# Designing an antibody Fv against a DUF4160 protein

The target is a DUF4160 domain-containing protein from Cytophagaceae: MPTIFRKQGWRVFFYSNEGNEQMHIHAIKGETEVKYWISQKLNMISYANSFNLKPMQQREIEELLIEQLPRIIKTWNNYFNFYQ

The starting antibody Fv: VH: QVQLVQSGAEVKKPGSSVKVSCKASGGTFSRYVIGWVRQAPGQGLEWVGSVFPYTGAANYARKFQGRVTITADKSSNIAYMELTSLRFEDTAVYYCARYGPRSGPGGTSFSFFGMDVWGQGTTVTVSS VL: QSALTQPPSASGSPGQSVTISCTGTYNDSGYNITYSWYQQHAGKVPKLMIFEVDKRPSGVPDRFSGSKSGNTASLTVSGLQAEDEADYYCSSADIFLAINVFGGGTKLTVL

In silico complex, binder last:
């Protein structure tokens, strides 16, 4: 489970076996888990699903993901580019 | 509340270009994806492309690649679609639409998957 | 890009239920394709009825419902009313490729 970054108690990562899926990330903080789809073409994020995510936590994680979006895209592409 | 108001009808000759505008009133669209969809007379809906005004990033349907440019000016809340090298089969109503439904427990993520607010349409007629 | 296949027409009597199908072809990004449905009355702009497979926007009656099985999305209209007579379009989205595709449309007739 490659970690992309850790910030404000969040760990943002992806699973190593999901390279054939649409670009996405998982974020965890304590008992909270959330998944976001990443549009590389539009440089945007889109909520997928969550467990135990509170409304204010959604705003918090989205701000972090938007800030780090270039890093997220680069890390995903570098990790999975061996298959291209 | 938010309305998308499009520029007026255009009559164009083959080989020329058209640029259609789409302005948000009653709100901003900088954080919404804006899509362009056309409908030829008696035909179905056809996606042309989309833009995210916040980043300026756009993508287009394959059949329009190389002839279409979709842009947005987030400060003025205007999106544009320019189609070049016009052909008779480009005659259609061209709609802009906002991808607006929100998702997540905080309701802060906009779905890329639903166009909930549509402009009134702009008729583009290509004739000699 | 994927093509979406809809039946060209569908019909039902008032009060009955009709289901409209929308079948996609598989592609490189097909693992997490999602679907929307649009209603278009003659001479009007399209209206979003269903997004993210089964979610209704505010103001859409609950007699409109969506579902998905495999690569086929379905729109079910229950308790058919005369005003439901319209064209219905499915759309699929792939957010990674930033691609939408529309089906060819289904003309729904209320008998």
């Amino acid at each position: 489970m490659p970690t992309i970054f850790r910030k404000q108690g969040w760990r943002v990562f992806f699973y190593s076996n999901e390279g054939n899926e649409q670009m996405h990330i998982h974020a965890i903080k304590g008992e909270t888990e959330v998944k976001y789809w990443i549009s590389q073409k539009l440089n945007m994020i889109s909520y997928a699903n969550s467990f135990n995510l509170k409304p204010m936590q959604q705003r918090e994680i989205e701000e972090l993901l938007i800030e780090q979006l270039p890093r997220i895209i680069k890390t995903w592409n570098n990790y999975f580019n061996f298959y291209q | 509340q938010v309305q998308l108001v499009q520029s007026g009808a255009e009559v164009k000759k083959p080989g020329s270009s058209v640029k259609v505008s789409c302005k948000a009133s009653g709100g901003t669209f900088s954080r919404y994806v804006i899509g362009w969809v056309r409908q030829a007379p008696g035909q179905g809906l056809e996606w042309v492309g989309s833009v995210f005004p916040y980043t300026g990033a756009a993508n287009y349907a394959r059949k329009f690649q190389g002839r279409v440019t979709i842009t947005a000016d987030k400060s003025s809340n205007i999106a544009y679609m320019e189609l070049t090298s016009l052909r008779f089969e480009d005659t259609a109503v061209y709609y802009c639409a906002r991808y607006g439904p929100r998702s997540g427990p905080g309701g802060t993520s906009f779905s890329f998957f639903g166009m909930d607010v549509w402009g009134q349409g702009t008729t583009v007629t290509v004739s000699s | 890009q994927s093509a979406l296949t809809q039946p060209p027409s569908a019909s039902g009597s008032p009060g009955q239920s009709v289901t409209i199908s929308c079948t996609g072809t598989y592609n490189d990004s097909g693992y997490n394709i999602t679907y929307s449905w649009y209603q278009q009355h003659a001479g009007k702009v399209p209206k979003l009825m269903i997004f993210e497979v089964d979610k209704r926007p505010s103001g859409v009656p609950d007699r409109f419902s969506g579902s998905k099985s495999g690569n086929t999305a379905s729109l079910t209209v229950s308790g058919l009313q005369a005003e439901d007579e319209a064209d219905y379009y499915c759309s699929s989205a792939d957010i990674f490729l930033a691609i939408n595709v529309f089906g060819g449309g289904t003309k729904l007739t209320v008998l």

The site spans strand residues W37 to S39 and N43 to A48, loop residues such as Q22, K41 and L42, and a helical stretch bearing Q58, E62 and I66. Antibody residues carry H: (heavy) or L: (light) and are numbered sequentially along each chain, while target residues have no prefix.

However believable they look, all structures and binding effects here are computed, not measured. Each variant is made from, and compared with, the incumbent, the best design so far.

## 1. H:V33K

H:V33, in CDR-H1, rests against L42 and M44. What does lysine do here?

Prediction: The mutation is predicted to diminish binding, and no reliable pose emerges. A long, charged side chain probably suits these hydrophobic neighbours poorly.

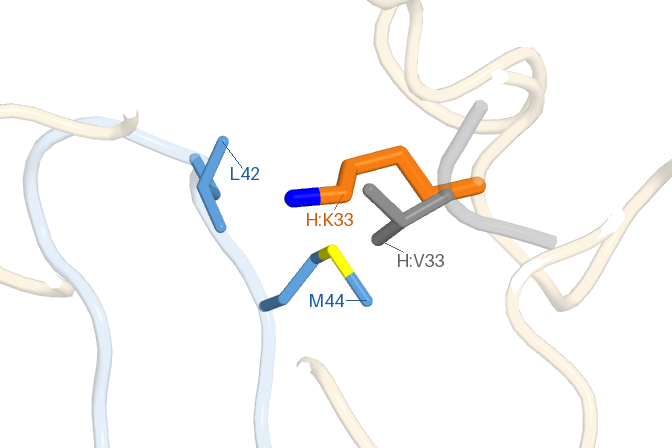
H:V33K beside L42 and M44, with the old side chain gray, the new one orange and target residues blue. Here and below, any dashes link polar atoms that lie close in one sampled model; the description keeps to bonds found in a majority of the models.

## 2. H:G106D + H:F112H

In CDR-H3, the H:G106 backbone hydrogen-bonds to Q58 and H:F112 touches L42. What if both become more polar?

Prediction: Predicted binding is sharply reduced, and the pose is uncertain. Aspartate may restrict the loop and histidine may weaken a hydrophobic contact, but this variant cannot separate them.

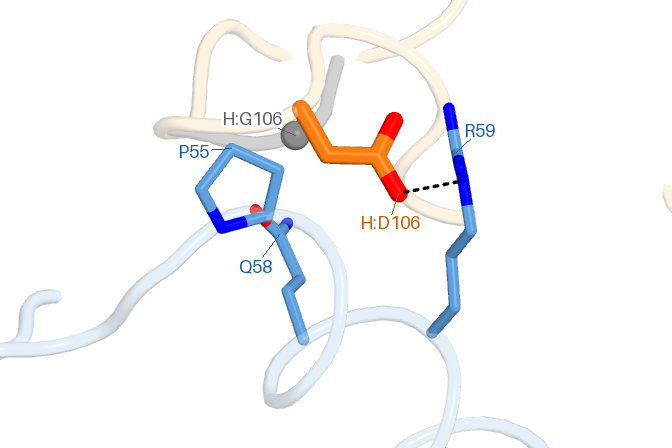
H:G106D with P55, Q58 and R59.

## 3. H:F112H

How does replacing the phenylalanine against L42 fare on its own?

Prediction: This variant is predicted to bind worse, again without a dependable pose. L42 seems to prefer a nonpolar partner. The loss is smaller than in variant 2, suggesting that H:G106D added harm there.

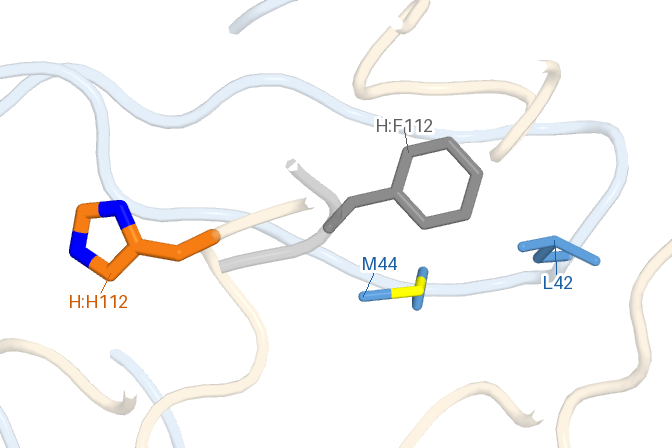
H:F112H, laid onto the earlier design's pose, near L42 and M44.

## 4. H:F112T + L:A98F

H:F112 meets L42, and L:A98 in CDR-L3 meets K41 and L42. What happens when the first shrinks and the second grows?

Prediction: The predicted effect is negative, with no trustworthy pose. Threonine may cover L42 too little, or the new ring may crowd it.

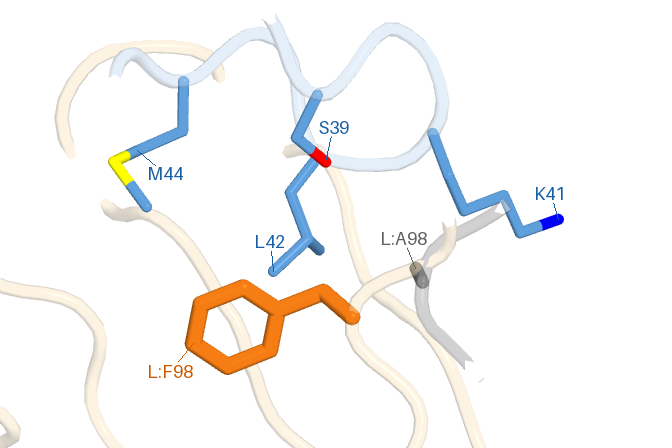
L:A98F among S39, K41, L42 and M44.

## 5. L:Y31R + L:F96L

L:Y31 lies against E21, and L:F96 against Q22 and M23. What follows from replacing both rings?

Prediction: Predicted binding is essentially unchanged, so the incumbent stays. L:R31 touches Q22, L:L96 touches Q22 and I38, and the L:N32 backbone gains a hydrogen bond to Q22. This edge appears adaptable, although opposing effects could cancel.

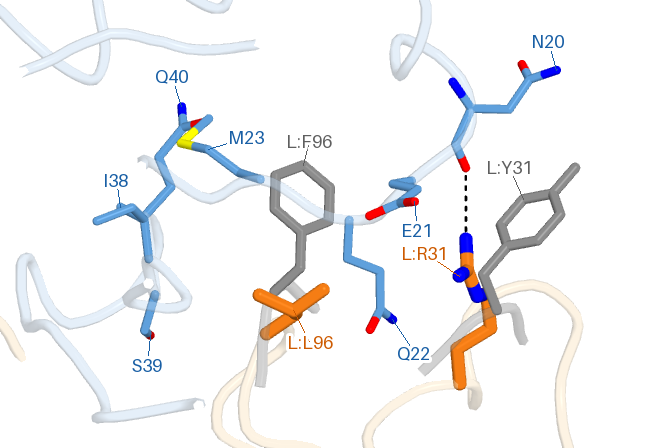
L:F96L and L:Y31R near target residues including E21, Q22, M23 and I38.

## 6. H:T108S

H:T108, in CDR-H3, hydrogen-bonds to Q58 and E62 and leans on R59. What does removing its methyl group do?

Prediction: The mutation is predicted to boost binding and is carried forward. Serine keeps only the E62 bond. H:F110 gains contact with E62, and H:S103 replaces H:S109 against Y47, at the cost of a hydrogen bond to the Y47 backbone. The smaller residue may let the loop settle more comfortably.

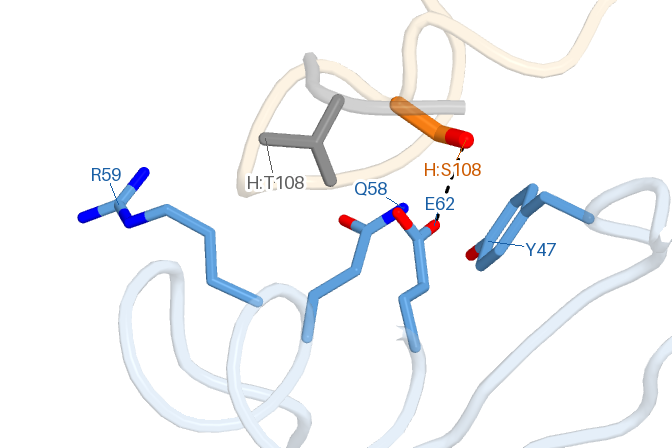
H:T108S with Y47, Q58, R59 and E62.

## 7. H:G106S

The H:G106 backbone now hydrogen-bonds to Q58 and R59. How does a small side chain affect things?

Prediction: The result is a predicted loss. Serine touches P55, Q58 and R59 and adds a bond to Q58, but the backbone bond to R59 disappears. As with aspartate earlier, the loop may miss glycine's conformational freedom.

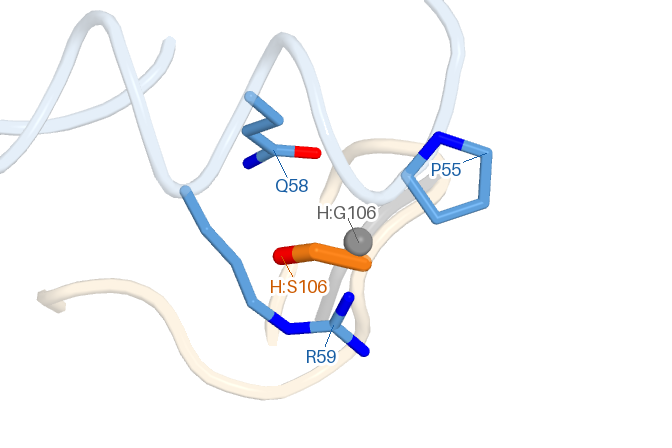
H:G106S beside P55, Q58 and R59.

## 8. H:G104D

H:G104 only grazes Y47 and Q58. What does aspartate bring?

Prediction: The variant is predicted to bind much worse. H:D104 contacts both residues and hydrogen-bonds to Q58, but sits close to the negative E62. H:S103 loses Y47 and Q58, and H:P105 loses L53. Charge repulsion and a displaced loop probably outweigh the new bond.

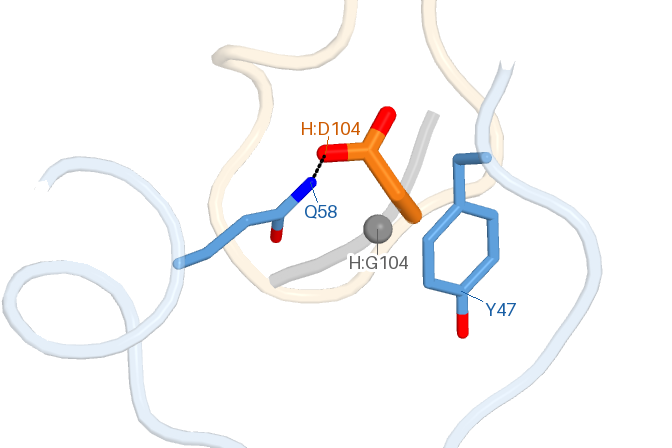
H:G104D with Y47 and Q58.

## 9. H:Y32H + H:G107R

H:Y32 has no lasting target contact, and H:G107 just brushes Q58. What comes of changing them together?

Prediction: Predicted binding is improved, and both mutations join the incumbent. Neither residue gains a contact. Instead, H:R102 forms a hydrogen bond to the Y47 backbone, while H:S103 lets go of Y47 and Q58, and H:N59 of K41. The benefit may come indirectly through loop shape, and neither mutation can be credited alone.

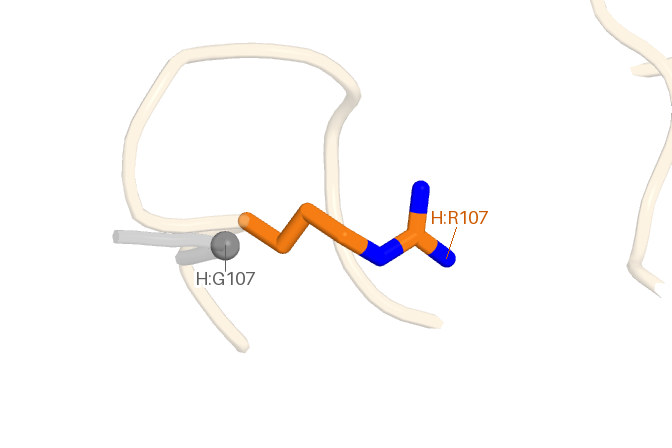
H:G107R, with no target residue close enough to draw.

## 10. L:L97I

L:L97 makes only glancing contact with K41. How does its isomer compare?

Prediction: There is no appreciable predicted change, and leucine stays. Isoleucine is just as peripheral, so the different branching probably matters little.

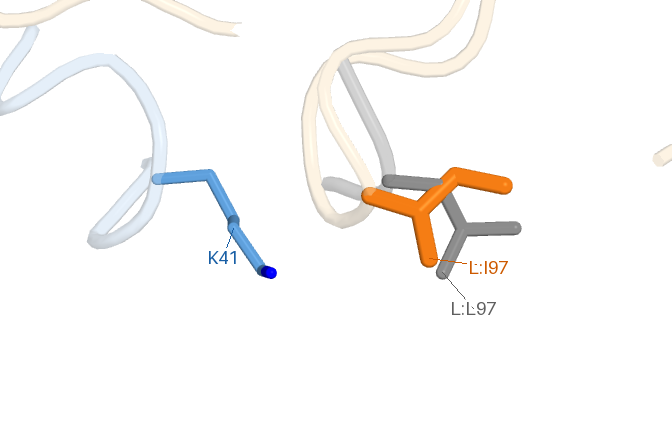
L:L97I near K41.

## 11. H:F52Y + L:I95T

H:F52, in CDR-H2, rests on M44. L:I95 touches S39 and M44, and its backbone hydrogen-bonds to S39. What if each position receives a hydroxyl?

Prediction: A large predicted loss follows, with no reliable pose. Added polarity around M44 is a plausible cause, though either mutation could be responsible.

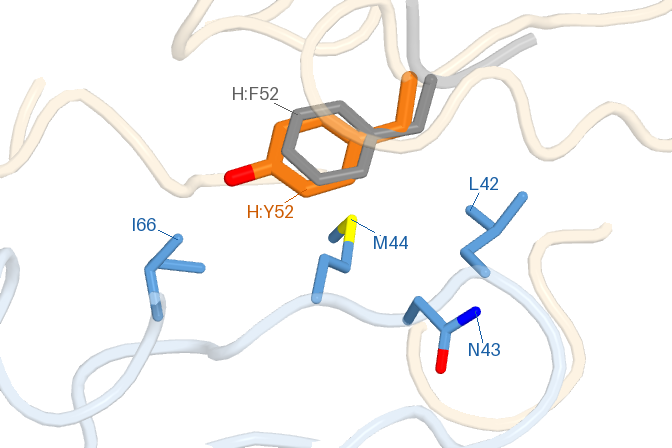
H:F52Y among L42, N43, M44 and I66.

## 12. H:V33I

H:V33 sits against M44 in the incumbent. What does one more carbon do?

Prediction: It is predicted to diminish binding greatly. Isoleucine still touches M44, but H:F110 no longer does, and H:R102 loses its bond to Y47. New contacts from H:S103 and H:G106 do not compensate. Together with the lysine result, this suggests little room beyond valine.

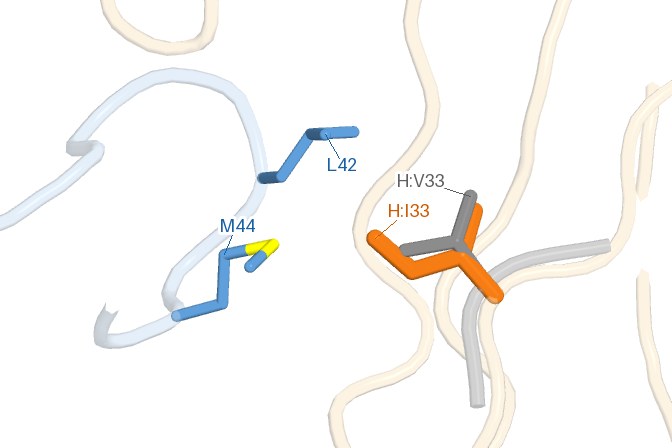
H:V33I beside L42 and M44.

## 13. H:S103R

H:S103 now scarcely reaches Y47. How does arginine fare there?

Prediction: The predicted effect is strongly negative. H:R103 lies against Y47, bonds to its backbone and uses its own backbone to bond to Q58. Meanwhile H:R102 loses its Y47 bond, H:F110 leaves M44, and L:I95 stops packing against S39. The new arginine seems to displace its neighbour and unsettle the interface.

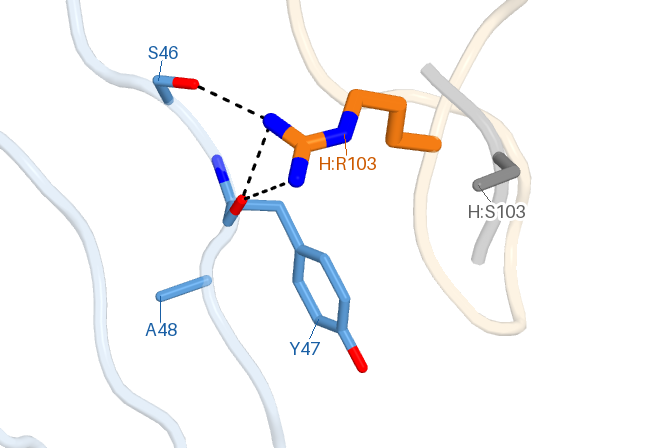
H:S103R with S46, Y47 and A48.

## 14. H:Y54L + H:S108T

H:Y54 contacts I66, and H:S108 hydrogen-bonds to E62. What happens with leucine at the first and threonine restored at the second?

Prediction: Predicted binding is reduced. Leucine hardly reaches I66. Threonine keeps the E62 bond, but H:F110 loses E62 and H:R102 its Y47 bond, while H:S103 regains Y47. This fits the preference for serine in variant 6, although the lost ring may contribute too.

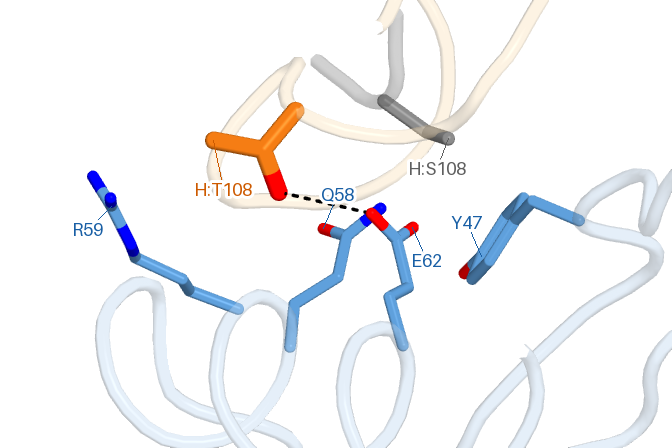
H:S108T with Y47, Q58, R59 and E62.

## 15. H:F110W

H:F110 bridges strand and helix, touching M44, I45, E62 and I66. What is the effect of a larger ring?

Prediction: This variant is predicted to bind far worse. Tryptophan keeps three partners but loses M44. The H:R102 bond to Y47 and the L:I95 packing against S39 also go, despite new contacts with K41, L42 and Q58 elsewhere. The indole is probably too bulky to sit as phenylalanine does.

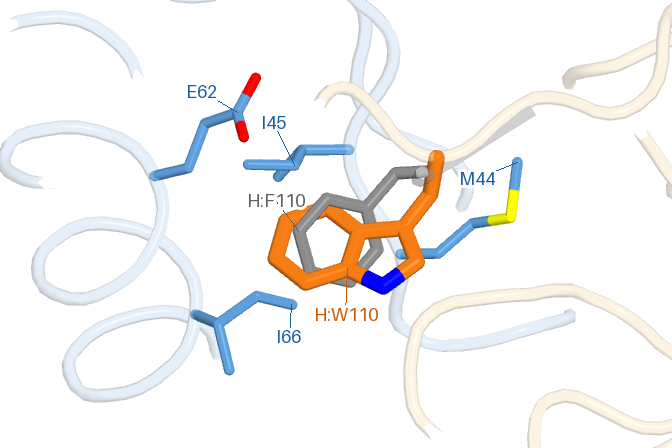
H:F110W among M44, I45, E62 and I66.

## 16. H:R102F + L:I95E

H:R102 hydrogen-bonds to S46 and the Y47 backbone and lies against Y47, while L:I95 contacts S39 and M44. What if the first loses its charge and the second gains one?

Prediction: Predicted binding is steeply reduced, and no pose can be trusted. Phenylalanine cannot make arginine's side-chain hydrogen bonds, and glutamate would bring charge to a hydrophobic patch. Either might explain the loss.

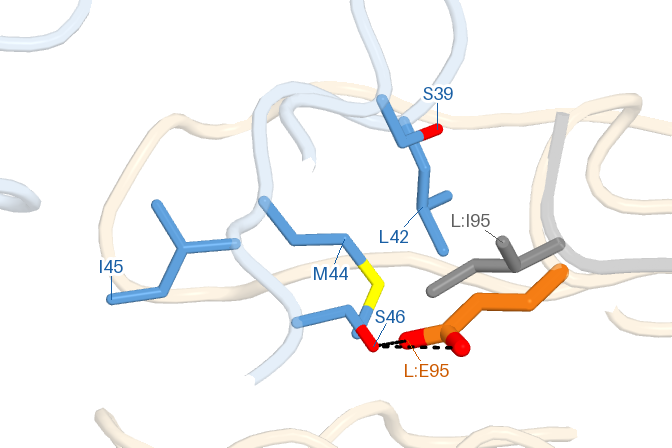
L:I95E near S39, L42, M44, I45 and S46.

## 17. H:F52Y + L:N32T

H:F52 touches M44, and L:N32 in CDR-L1 touches W37. How do tyrosine and threonine do together?

Prediction: The pair gives a large predicted loss. H:Y52 contacts L42 and M44, and L:T32 trades W37 for Q22. H:N59 and H:S103 regain contacts, but H:F110 loses M44 and H:R102 its Y47 bond. Both variants containing H:F52Y fare badly, which casts suspicion on its hydroxyl without isolating it.

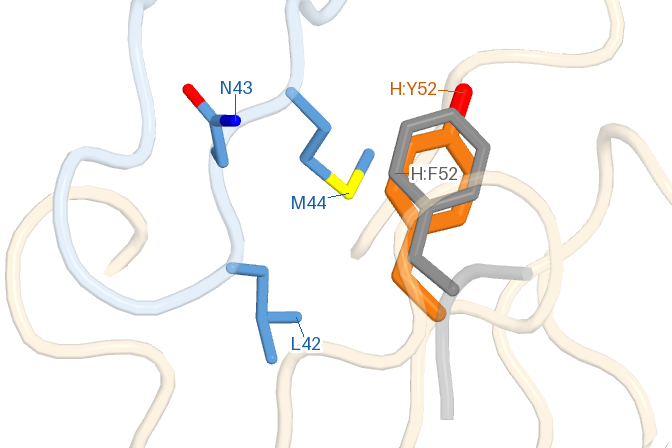
H:F52Y beside L42, N43 and M44.

## 18. L:I95F

L:I95 lies against S39 and M44, with a backbone hydrogen bond to S39. What does an aromatic ring do here?

Prediction: The outcome is a predicted gain, and the mutation is kept. L:F95 retains the S39 bond and contacts W37, I38, S39, L42, M44, I45 and S46. H:N59 now touches K41 and bonds to its backbone, while H:T55 loses its bond to the L42 backbone. The ring probably fills a largely hydrophobic space that isoleucine only partly occupied.

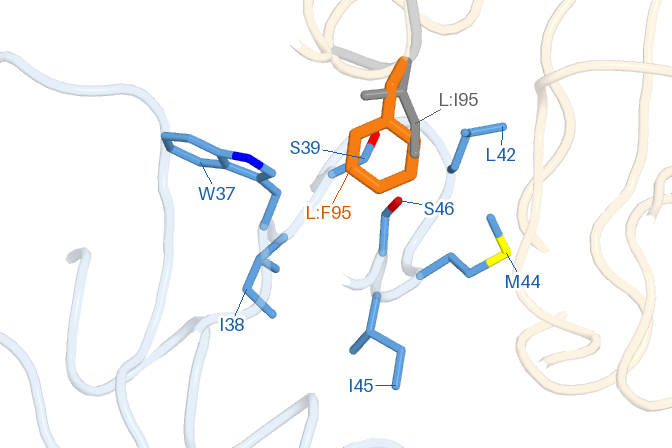
L:I95F among W37, I38, S39, L42, M44, I45 and S46.

## The best design

Variant 18 is the best overall, carrying H:Y32H + H:G107R + H:T108S + L:I95F. It has a confidently modelled interface and is predicted to bind far better than the starting Fv.

Its sequence: VH: QVQLVQSGAEVKKPGSSVKVSCKASGGTFSRHVIGWVRQAPGQGLEWVGSVFPYTGAANYARKFQGRVTITADKSSNIAYMELTSLRFEDTAVYYCARYGPRSGPGRSSFSFFGMDVWGQGTTVTVSS VL: QSALTQPPSASGSPGQSVTISCTGTYNDSGYNITYSWYQQHAGKVPKLMIFEVDKRPSGVPDRFSGSKSGNTASLTVSGLQAEDEADYYCSSADFFLAINVFGGGTKLTVL

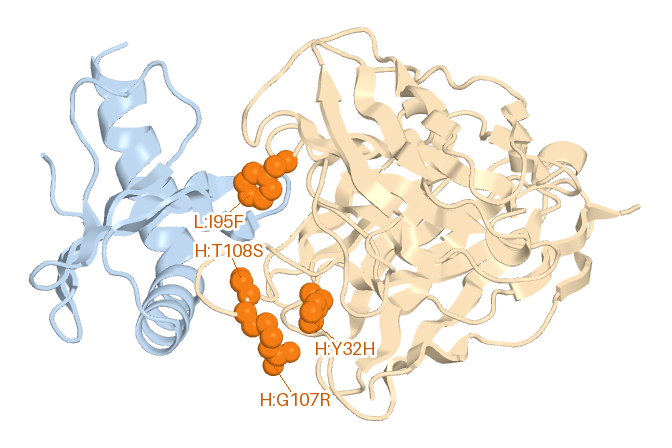
The final complex, with the target pale blue, the binder pale orange and side chains that differ from the start as orange spheres.

## What this target wants

The predictions favor closely fitted nonpolar side chains around L42 and M44: phenylalanine at L:95 across the strands, valine at H:33, and phenylalanine at H:110, H:112 and, less certainly, H:52. Size needs judging position by position, since extra bulk is favored at L:95 but disfavored at H:33 and H:110.

Along the strand edge and helix, they favor arginine at H:102 bonding to S46 and the Y47 backbone, serine at H:108 bonding to E62, and glycine at H:104 and H:106 near Q58. The final model also places H:Y54 against I66 and H:R31 in a salt bridge with E63, though neither was tested alone. L:31, L:96 and L:97 appear more forgiving.

The predictions argue against polar or charged groups on the hydrophobic patch, an acidic residue close to E62, and a second arginine at H:103. Above all, they disfavor new local contacts that come at the expense of H:R102 on Y47 or H:F110 on M44.